User: The target is a metal-binding protein from Streptomycetaceae.

Target sequence: MNVNANRVRPRRGRLAAASAICALLAVTGCSSSSSGGSSSTTTPTSPPAGTASGAAARIVIKDFLFNPASLTVAPGTVVTVLNEDKTPHTATATDSKAFDTGTIAGGKSATFKAPATAGNYSYICNIHQYMKGTLTVR

Starting minibinder sequence: DIFFEMTMRFLLRNYGDSEERKYEYLKNFSLREALDFMRFVERYILENGVFNADIRRLMRVLQDVIAEKQ

The two are predicted to dock like this:
């Protein structure tokens, strides 16, 4: 009698839930007002805000992974490595010293300068050598 | 290291993605046992070339246990 339709095997689409936060961009204040669209053509040369904070070159270590696993930068770019794990890590190029942050304590960050020579540079954590990433310089 | 291998296989097979259940199992390890298990897991990764999300979740839980006991 009451088979009551629980049987619905929804294939669901359940995932709809989460990502609805886009609405927050109303921060128009983003000052984007400066809509400096025009400056997009020049490379910011330094100071203010140009660089480090830009998302230009950052690697985040979390859960024993480098994120992104593959990052492309221009030669000489200063790359910031932030360690979000509790365990110390390094970002150390595997072939002879192209770069090495040394030990980055949990919760800390360090920087290194990308090589001047274009190419692909594999790197690891020297403490946890199963952690691998690639820095492409071009 | 047979004990740690069986423990690792048990946790990965039976507790799946549940970090909470892995934690409840591992929290009773002594600090020495937890450190030895982490070392075993790291060796297993290197010897077998396996480093997937399940192993990383186990390592994260195990690191939390180690941090609590230090």
């Amino acid at each position: 009698m009451n088979v009551n339709a629980n049987r619905v095997r929804p294939r669901r689409g359940r995932l709809a839930a989460a990502s609805a936060i886009c609405a927050l961009l109303a921060v128009t204040g983003c000052s984007s007002s400066s809509s400096g669209g025009s400056s997009s053509t020049t490379t910011p040369t330094s100071p203010p805000a140009g660089t480090a904070s830009g998302a230009a070159a950052r690697i985040v270590i979390k859960d024993f992974l480098f994120n992104p696993a593959s990052l492309t930068v221009a030669p000489g770019t200063v790359v910031t490595v932030l360690n979000e794990d509790k365990t110390p890590h390094t970002a150390t190029a595997t072939d002879s010293k192209a770069f090495d942050t040394g030990t980055i304590a949990g919760g800390k960050s360090a920087t290194f300068k990308a090589p001047a020579t274009a190419g692909n540079y594999s790197y690891i954590c020297n403490i946890h050598q199963y952690m691998k990433g690639t820095l492409t310089v071009r | 290291d047979i004990f740690f291998e069986m423990t690792m296989r048990f946790l990965l097979r039976n507790y799946g993605d549940s970090e909470e259940r892995k934690y409840e199992y591992l929290k009773n390890f002594s600090l020495r046992e937890a450190l030895d298990f982490m070392r075993f897991v790291e060796r297993y990764i290197l010897e077998n070339g396996v480093f997937n999300a399940d192993i990383r979740r186990l390592m994260r839980v195990l690191q939390d246990v180690i941090a609590e006991k230090q």

All structures here, and all verdicts on whether a swap strengthens, weakens or maintains binding, are computed rather than measured.

What does Met8Leu do to the binder?

Reply: This mutant is about level with the starting design by the score. Position 8 lies in the binder's first helix, where neither methionine nor leucine keeps a contact with the target. The binder shifts and its Gln63 loses a hydrogen bond to target Thr87, with no clear net cost. The starting design remains the current lead.

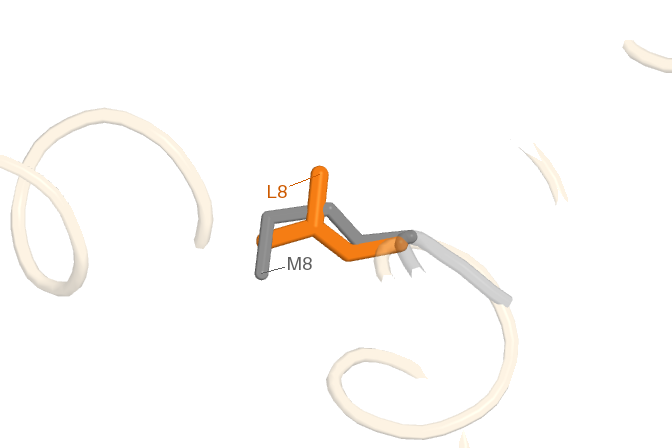
Met8Leu, with the old binder overlaid on the new pose and no target residue near enough to draw; close-ups show old side chains in gray, new ones in orange and target residues in blue. These views use one predicted model apiece and draw its polar contacts as dashes; the text counts only contacts that most of the models share.

User: How does Met59Tyr fare?

Reply: It is predicted to bind far worse and is dropped. Met59, in the binder's fourth helix, rests against two aromatic target residues, Phe64 and Tyr130. With tyrosine there, the binder cannot be reliably placed on the target. A flexible, nonpolar methionine can adapt to those rings, whereas a broad, rigid ring with a hydroxyl probably fits poorly.

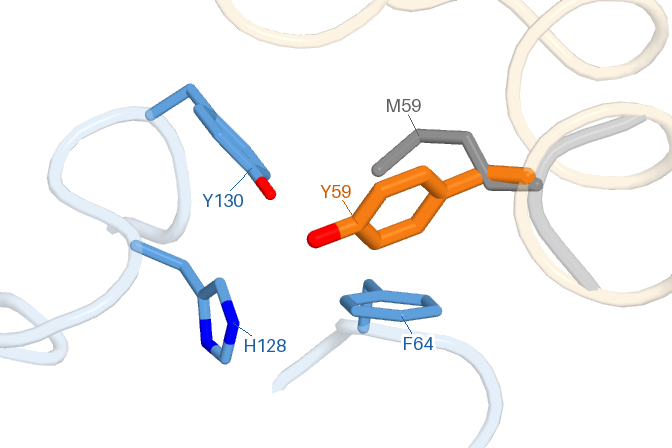
Met59Tyr overlaid on the earlier pose, with target Phe64, His128 and Tyr130.

User: And Phe51Met?

Reply: That mutant is inferior by the score, so phenylalanine stays. Phe51 reaches from a binder loop to the same target pair, Phe64 and Tyr130. The mutant's position is too uncertain to assign contacts. Methionine is still hydrophobic, which suggests that the flat shape of the ring matters here as well.

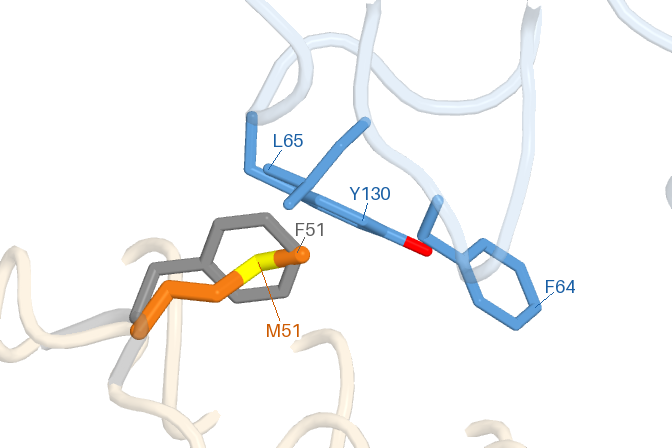
Phe51Met in the earlier pose, beside target Phe64, Leu65 and Tyr130.

User: What happens with Ala53Arg?

Reply: Predicted binding is essentially unchanged, and the swap is not kept. Position 53 is in the binder's fourth helix, but neither the small alanine nor the long, positive arginine engages the target consistently. The pose moves, and binder Gln63 again gives up its hydrogen bond to target Thr87.

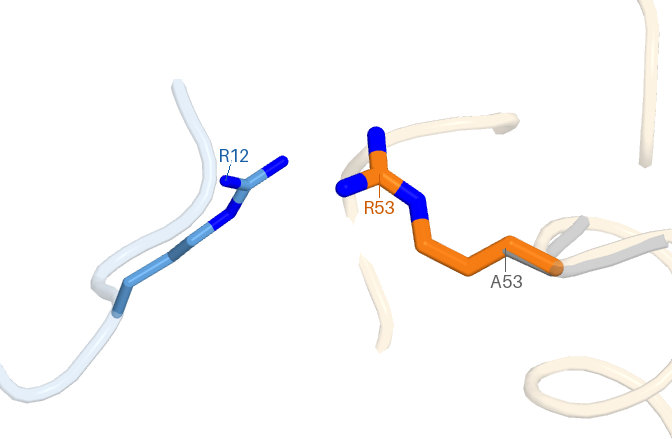
Ala53Arg near target Arg12, with the old binder superimposed on the new pose.

User: What about Glu42Met?

Reply: By the score it is far inferior to the current lead. Glu42, in the binder's third helix, both lies against target Tyr130 and hydrogen-bonds to it. Methionine has a similar reach but lacks the carboxylate, a good partner for a tyrosine hydroxyl. Losing that bond may be why no dependable arrangement of the complex emerges.

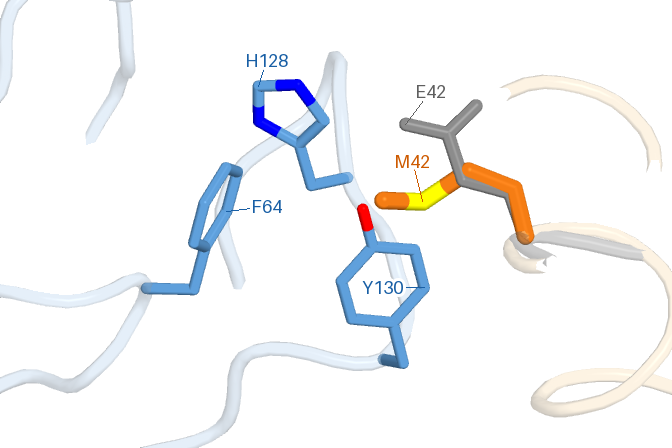
Glu42Met placed in the earlier pose, with target Phe64, His128 and Tyr130.

User: How does Arg56Glu compare?

Reply: Much worse binding is predicted, so arginine is retained. Arg56 in the binder's fourth helix leans on Leu65, in a target strand, while the mutant has no trustworthy placement. Arginine's long hydrocarbon stem can cover a leucine in a way that the shorter glutamate may not. The new negative charge might also repel nearby target Asp63.

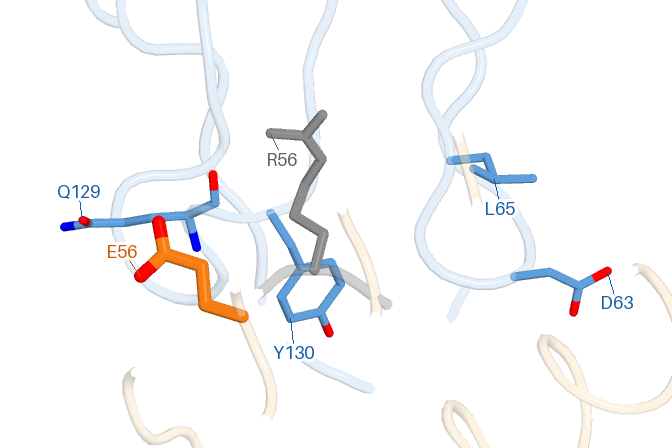
Arg56Glu with target Asp63, Leu65, Gln129 and Tyr130.

User: What comes of Glu42Leu?

Reply: This mutant is predicted to bind far worse, leaving the starting design in front. Leucine's side chain cannot reproduce the hydrogen bond from binder Glu42 to target Tyr130, and how the mutant would sit is unclear. Together with the methionine result, this suggests that nonpolar contact alone is insufficient at position 42.

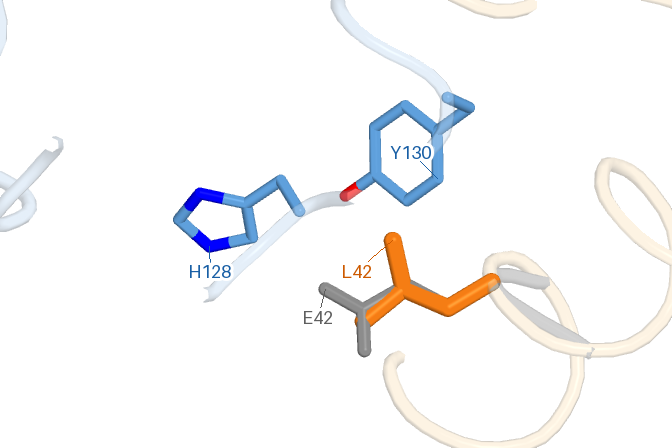
Glu42Leu superimposed on the earlier pose, next to target His128 and Tyr130.

User: And Glu42Asp?

Reply: It is superior by the score and becomes the current lead. Aspartate keeps the carboxylate on a side chain one carbon shorter, preserving both the hydrogen bond and the packing with target Tyr130. As the binder repositions, its Gln63 exchanges the earlier hydrogen bond to target Thr87 for bonds to the backbone of Lys86 and Thr87, and also meets target Asp85. The shorter link may let the fourth helix settle more favorably against that target loop.

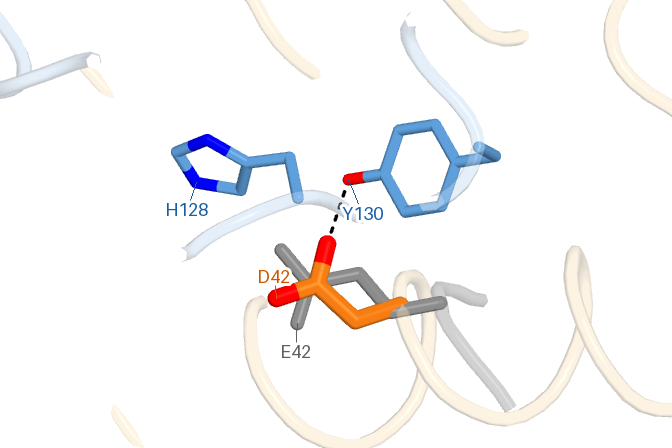
Glu42Asp with target His128 and Tyr130.

User: With Asp42 in place, what does Phe51Tyr do?

Reply: The mutant is far inferior by the score and is discarded. Binder Phe51 nestles against target Phe64 and Tyr130, yet adding a single hydroxyl leaves the complex without a well-defined geometry. That polar group may be crowded, or buried without a hydrogen-bond partner. Even a conservative swap can be costly in an aromatic cluster.

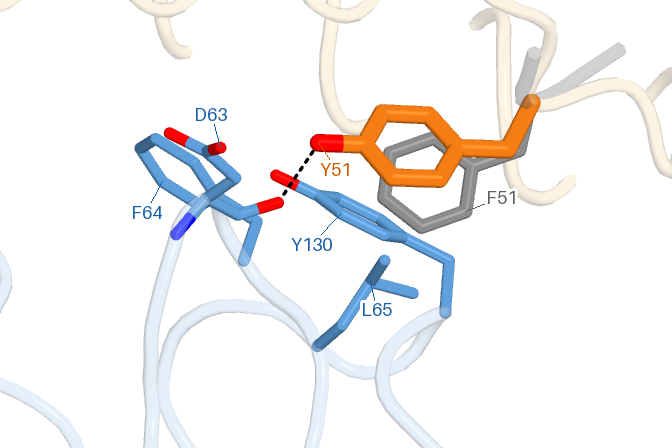
Phe51Tyr among target Asp63, Phe64, Leu65 and Tyr130.

User: What is the result of Asp42Thr + Ile45Ala + Glu68Tyr?

Reply: The combination is predicted to bind much worse, and none of it carries forward. In the current lead, Asp42 and Ile45 of the third helix both touch target Tyr130, with Asp42 supplying a hydrogen bond. Glu68, in the fourth helix, has no lasting target contact. The mutant cannot be positioned with confidence. Removing the carboxylate while trimming isoleucine to alanine plausibly undermines the hold on Tyr130, but no single swap can be blamed.

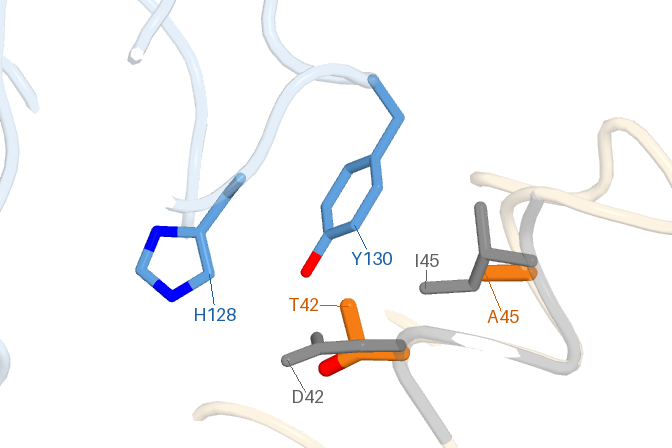
Asp42Thr + Ile45Ala overlaid on the earlier pose, with target His128 and Tyr130.

User: How about Asp42Phe alone?

Reply: It is also far inferior by the score, so Asp42 stays. Phenylalanine could in principle stack with target Tyr130, but it sacrifices aspartate's hydrogen bond and adds considerable bulk, and no convincing bound arrangement appears. This fits a preference for an acidic side chain at binder position 42.

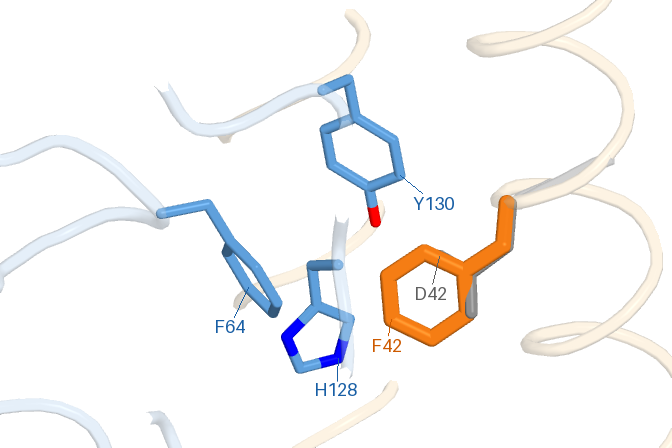
Asp42Phe set into the earlier pose, near target Phe64, His128 and Tyr130.

User: What does Phe51Thr give?

Reply: Predicted binding is far worse than for the current lead. Threonine is small and polar, and probably cannot cover target Phe64 and Tyr130 as the binder's phenylalanine does, although the mutant's own contacts are unresolved. With methionine and tyrosine also losing, this loop position appears to favor a wholly nonpolar ring.

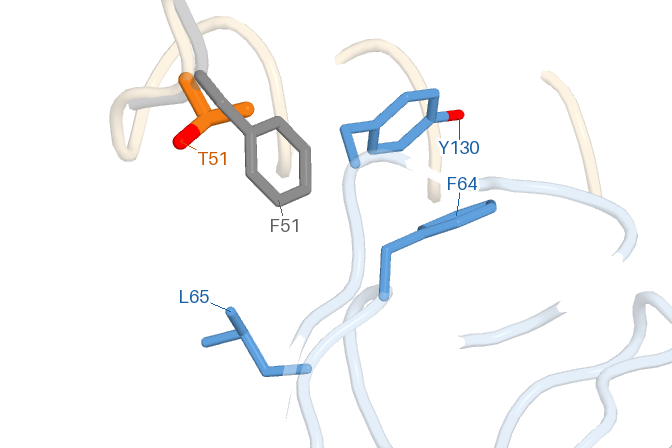
Phe51Thr on the earlier pose, with target Phe64, Leu65 and Tyr130.

User: And Leu46Met?

Reply: This mutant is predicted to bind better, so Met46 joins Asp42 in the current lead. Leu46, in the binder's third helix, contacts target Tyr130. Methionine keeps that contact and extends to target Gln129. The pose adjusts, and binder Gln63 stops packing against target Thr87 but still bonds to its backbone. The longer, unbranched side chain probably helps by covering more of the target loop around Tyr130.

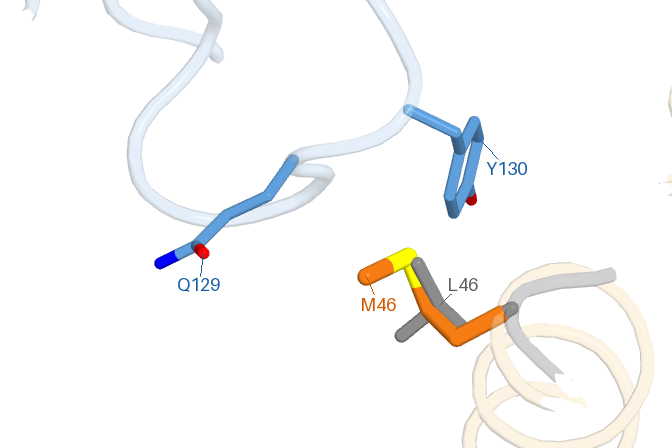
Leu46Met with target Gln129 and Tyr130.

User: How does Asn28Tyr + Met59Leu + Asp64Asn turn out?

Reply: The trio is superior by the score, and all three swaps enter the current lead. Position 28, in the binder's second helix, makes no persistent target contact before or after. In the fourth helix, Leu59 takes over methionine's packing against target Phe64 and Tyr130, so an aliphatic replacement seems to fit where tyrosine does not. Asn64 replaces aspartate's salt bridge to target Lys86 with a hydrogen bond and close packing. The pose also changes, and because the swaps arrive together, the gain cannot be assigned to any one of them.

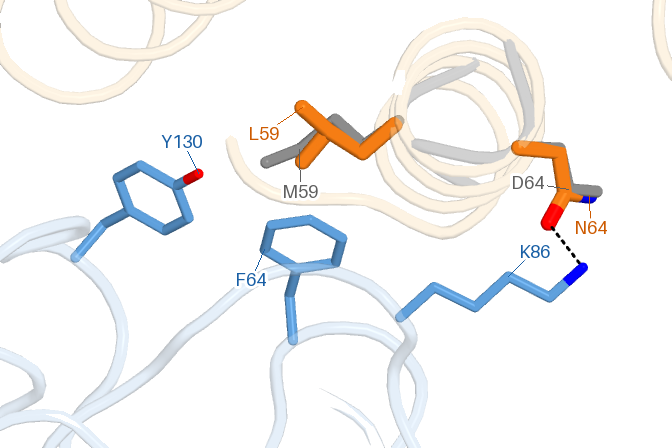
Met59Leu + Asp64Asn with target Phe64, Lys86 and Tyr130, the old binder overlaid on the new pose.

User: What does Met8Leu do in this background?

Reply: Once more the score is about even, and methionine is kept. The binder moves, but this first-helix position forms no stable contact with the target as either residue. It seems to tolerate both hydrophobic side chains.

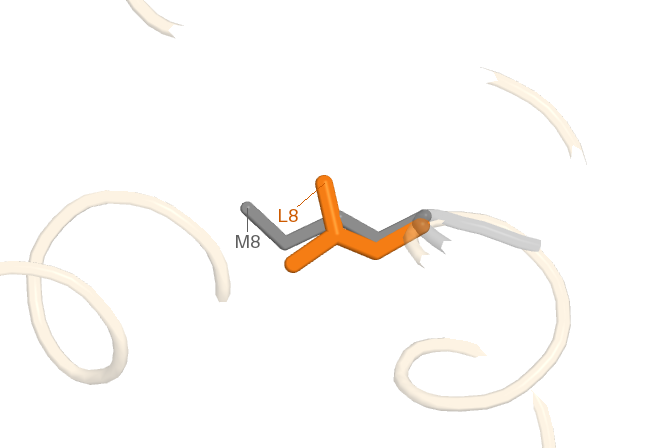
Met8Leu with the old binder aligned to the new pose and no target residue within drawing range.

User: What about Arg39Glu?

Reply: It is predicted to bind about as well as the current lead and is not adopted. Position 39 belongs to the binder's third helix, but neither residue there holds on to the target. The pose shifts and binder Gln63 gains a hydrogen bond to target Thr87, without evident benefit. The same charge reversal is very costly at position 56, probably because that arginine takes part in the interface.

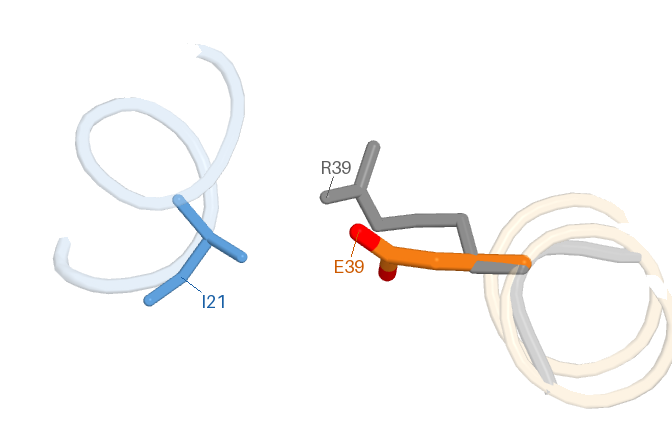
Arg39Glu and target Ile21, with the old binder superimposed on the new pose.

User: And Ile45Thr?

Reply: That mutant is inferior by the score, so isoleucine remains. Both residues touch target Tyr130 from the binder's third helix, and in the altered pose binder Arg60 even adds packing against target Asp63. The contacts alone therefore do not explain the loss. Threonine may simply offer the tyrosine ring less nonpolar surface.

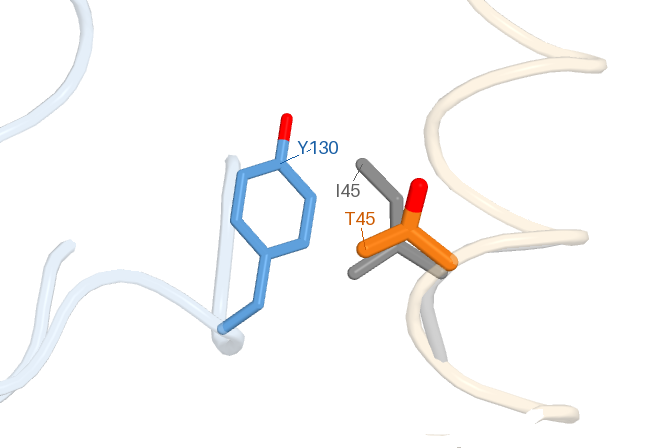
Ile45Thr beside target Tyr130, with the old binder placed on the new pose.

User: Which design is best overall?

Reply: It is the one carrying Asn28Tyr + Glu42Asp + Leu46Met + Met59Leu + Asp64Asn. It is predicted to bind far better than the starting design, and its interface is modelled with confidence.

Final sequence: DIFFEMTMRFLLRNYGDSEERKYEYLKYFSLREALDFMRFVDRYIMENGVFNADIRRLLRVLQNVIAEKQ

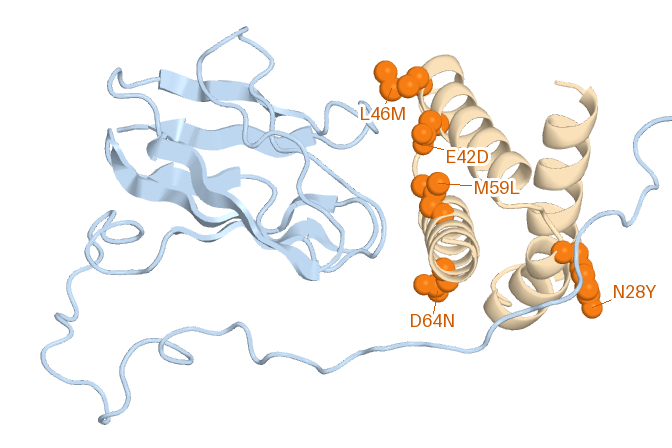
The whole final complex, with the target in pale blue, the binder in pale orange and side chains that differ from the start as orange spheres.

User: What does this target want from a binder?

Reply: The predictions favor a closely fitted nonpolar surface around target Phe64 and Tyr130, together with an acid that hydrogen-bonds to Tyr130. On the binder, that means a carboxylate at position 42, preferably aspartate, with isoleucine at 45, methionine at 46, phenylalanine at 51 and leucine or methionine at 59.

Around this core, the favored design lays Arg56 against target Leu65 and pairs Arg60 with target Asp63 in a salt bridge. Binder Gln63 bonds to the backbone of target Lys86 and Thr87, while binder Asn64 and Ala67 meet Lys86. Positions 60, 63 and 67 are never varied, so their roles rest on the modelled structure alone.

The predictions argue against hydrophobic replacements at 42, threonine at 45, methionine, tyrosine or threonine at 51, glutamate at 56 and tyrosine at 59. The swaps at 8, 39 and 53, which lack regular target contact, make little difference. Around Tyr130, the favored changes keep a side chain's chemistry while adjusting its reach.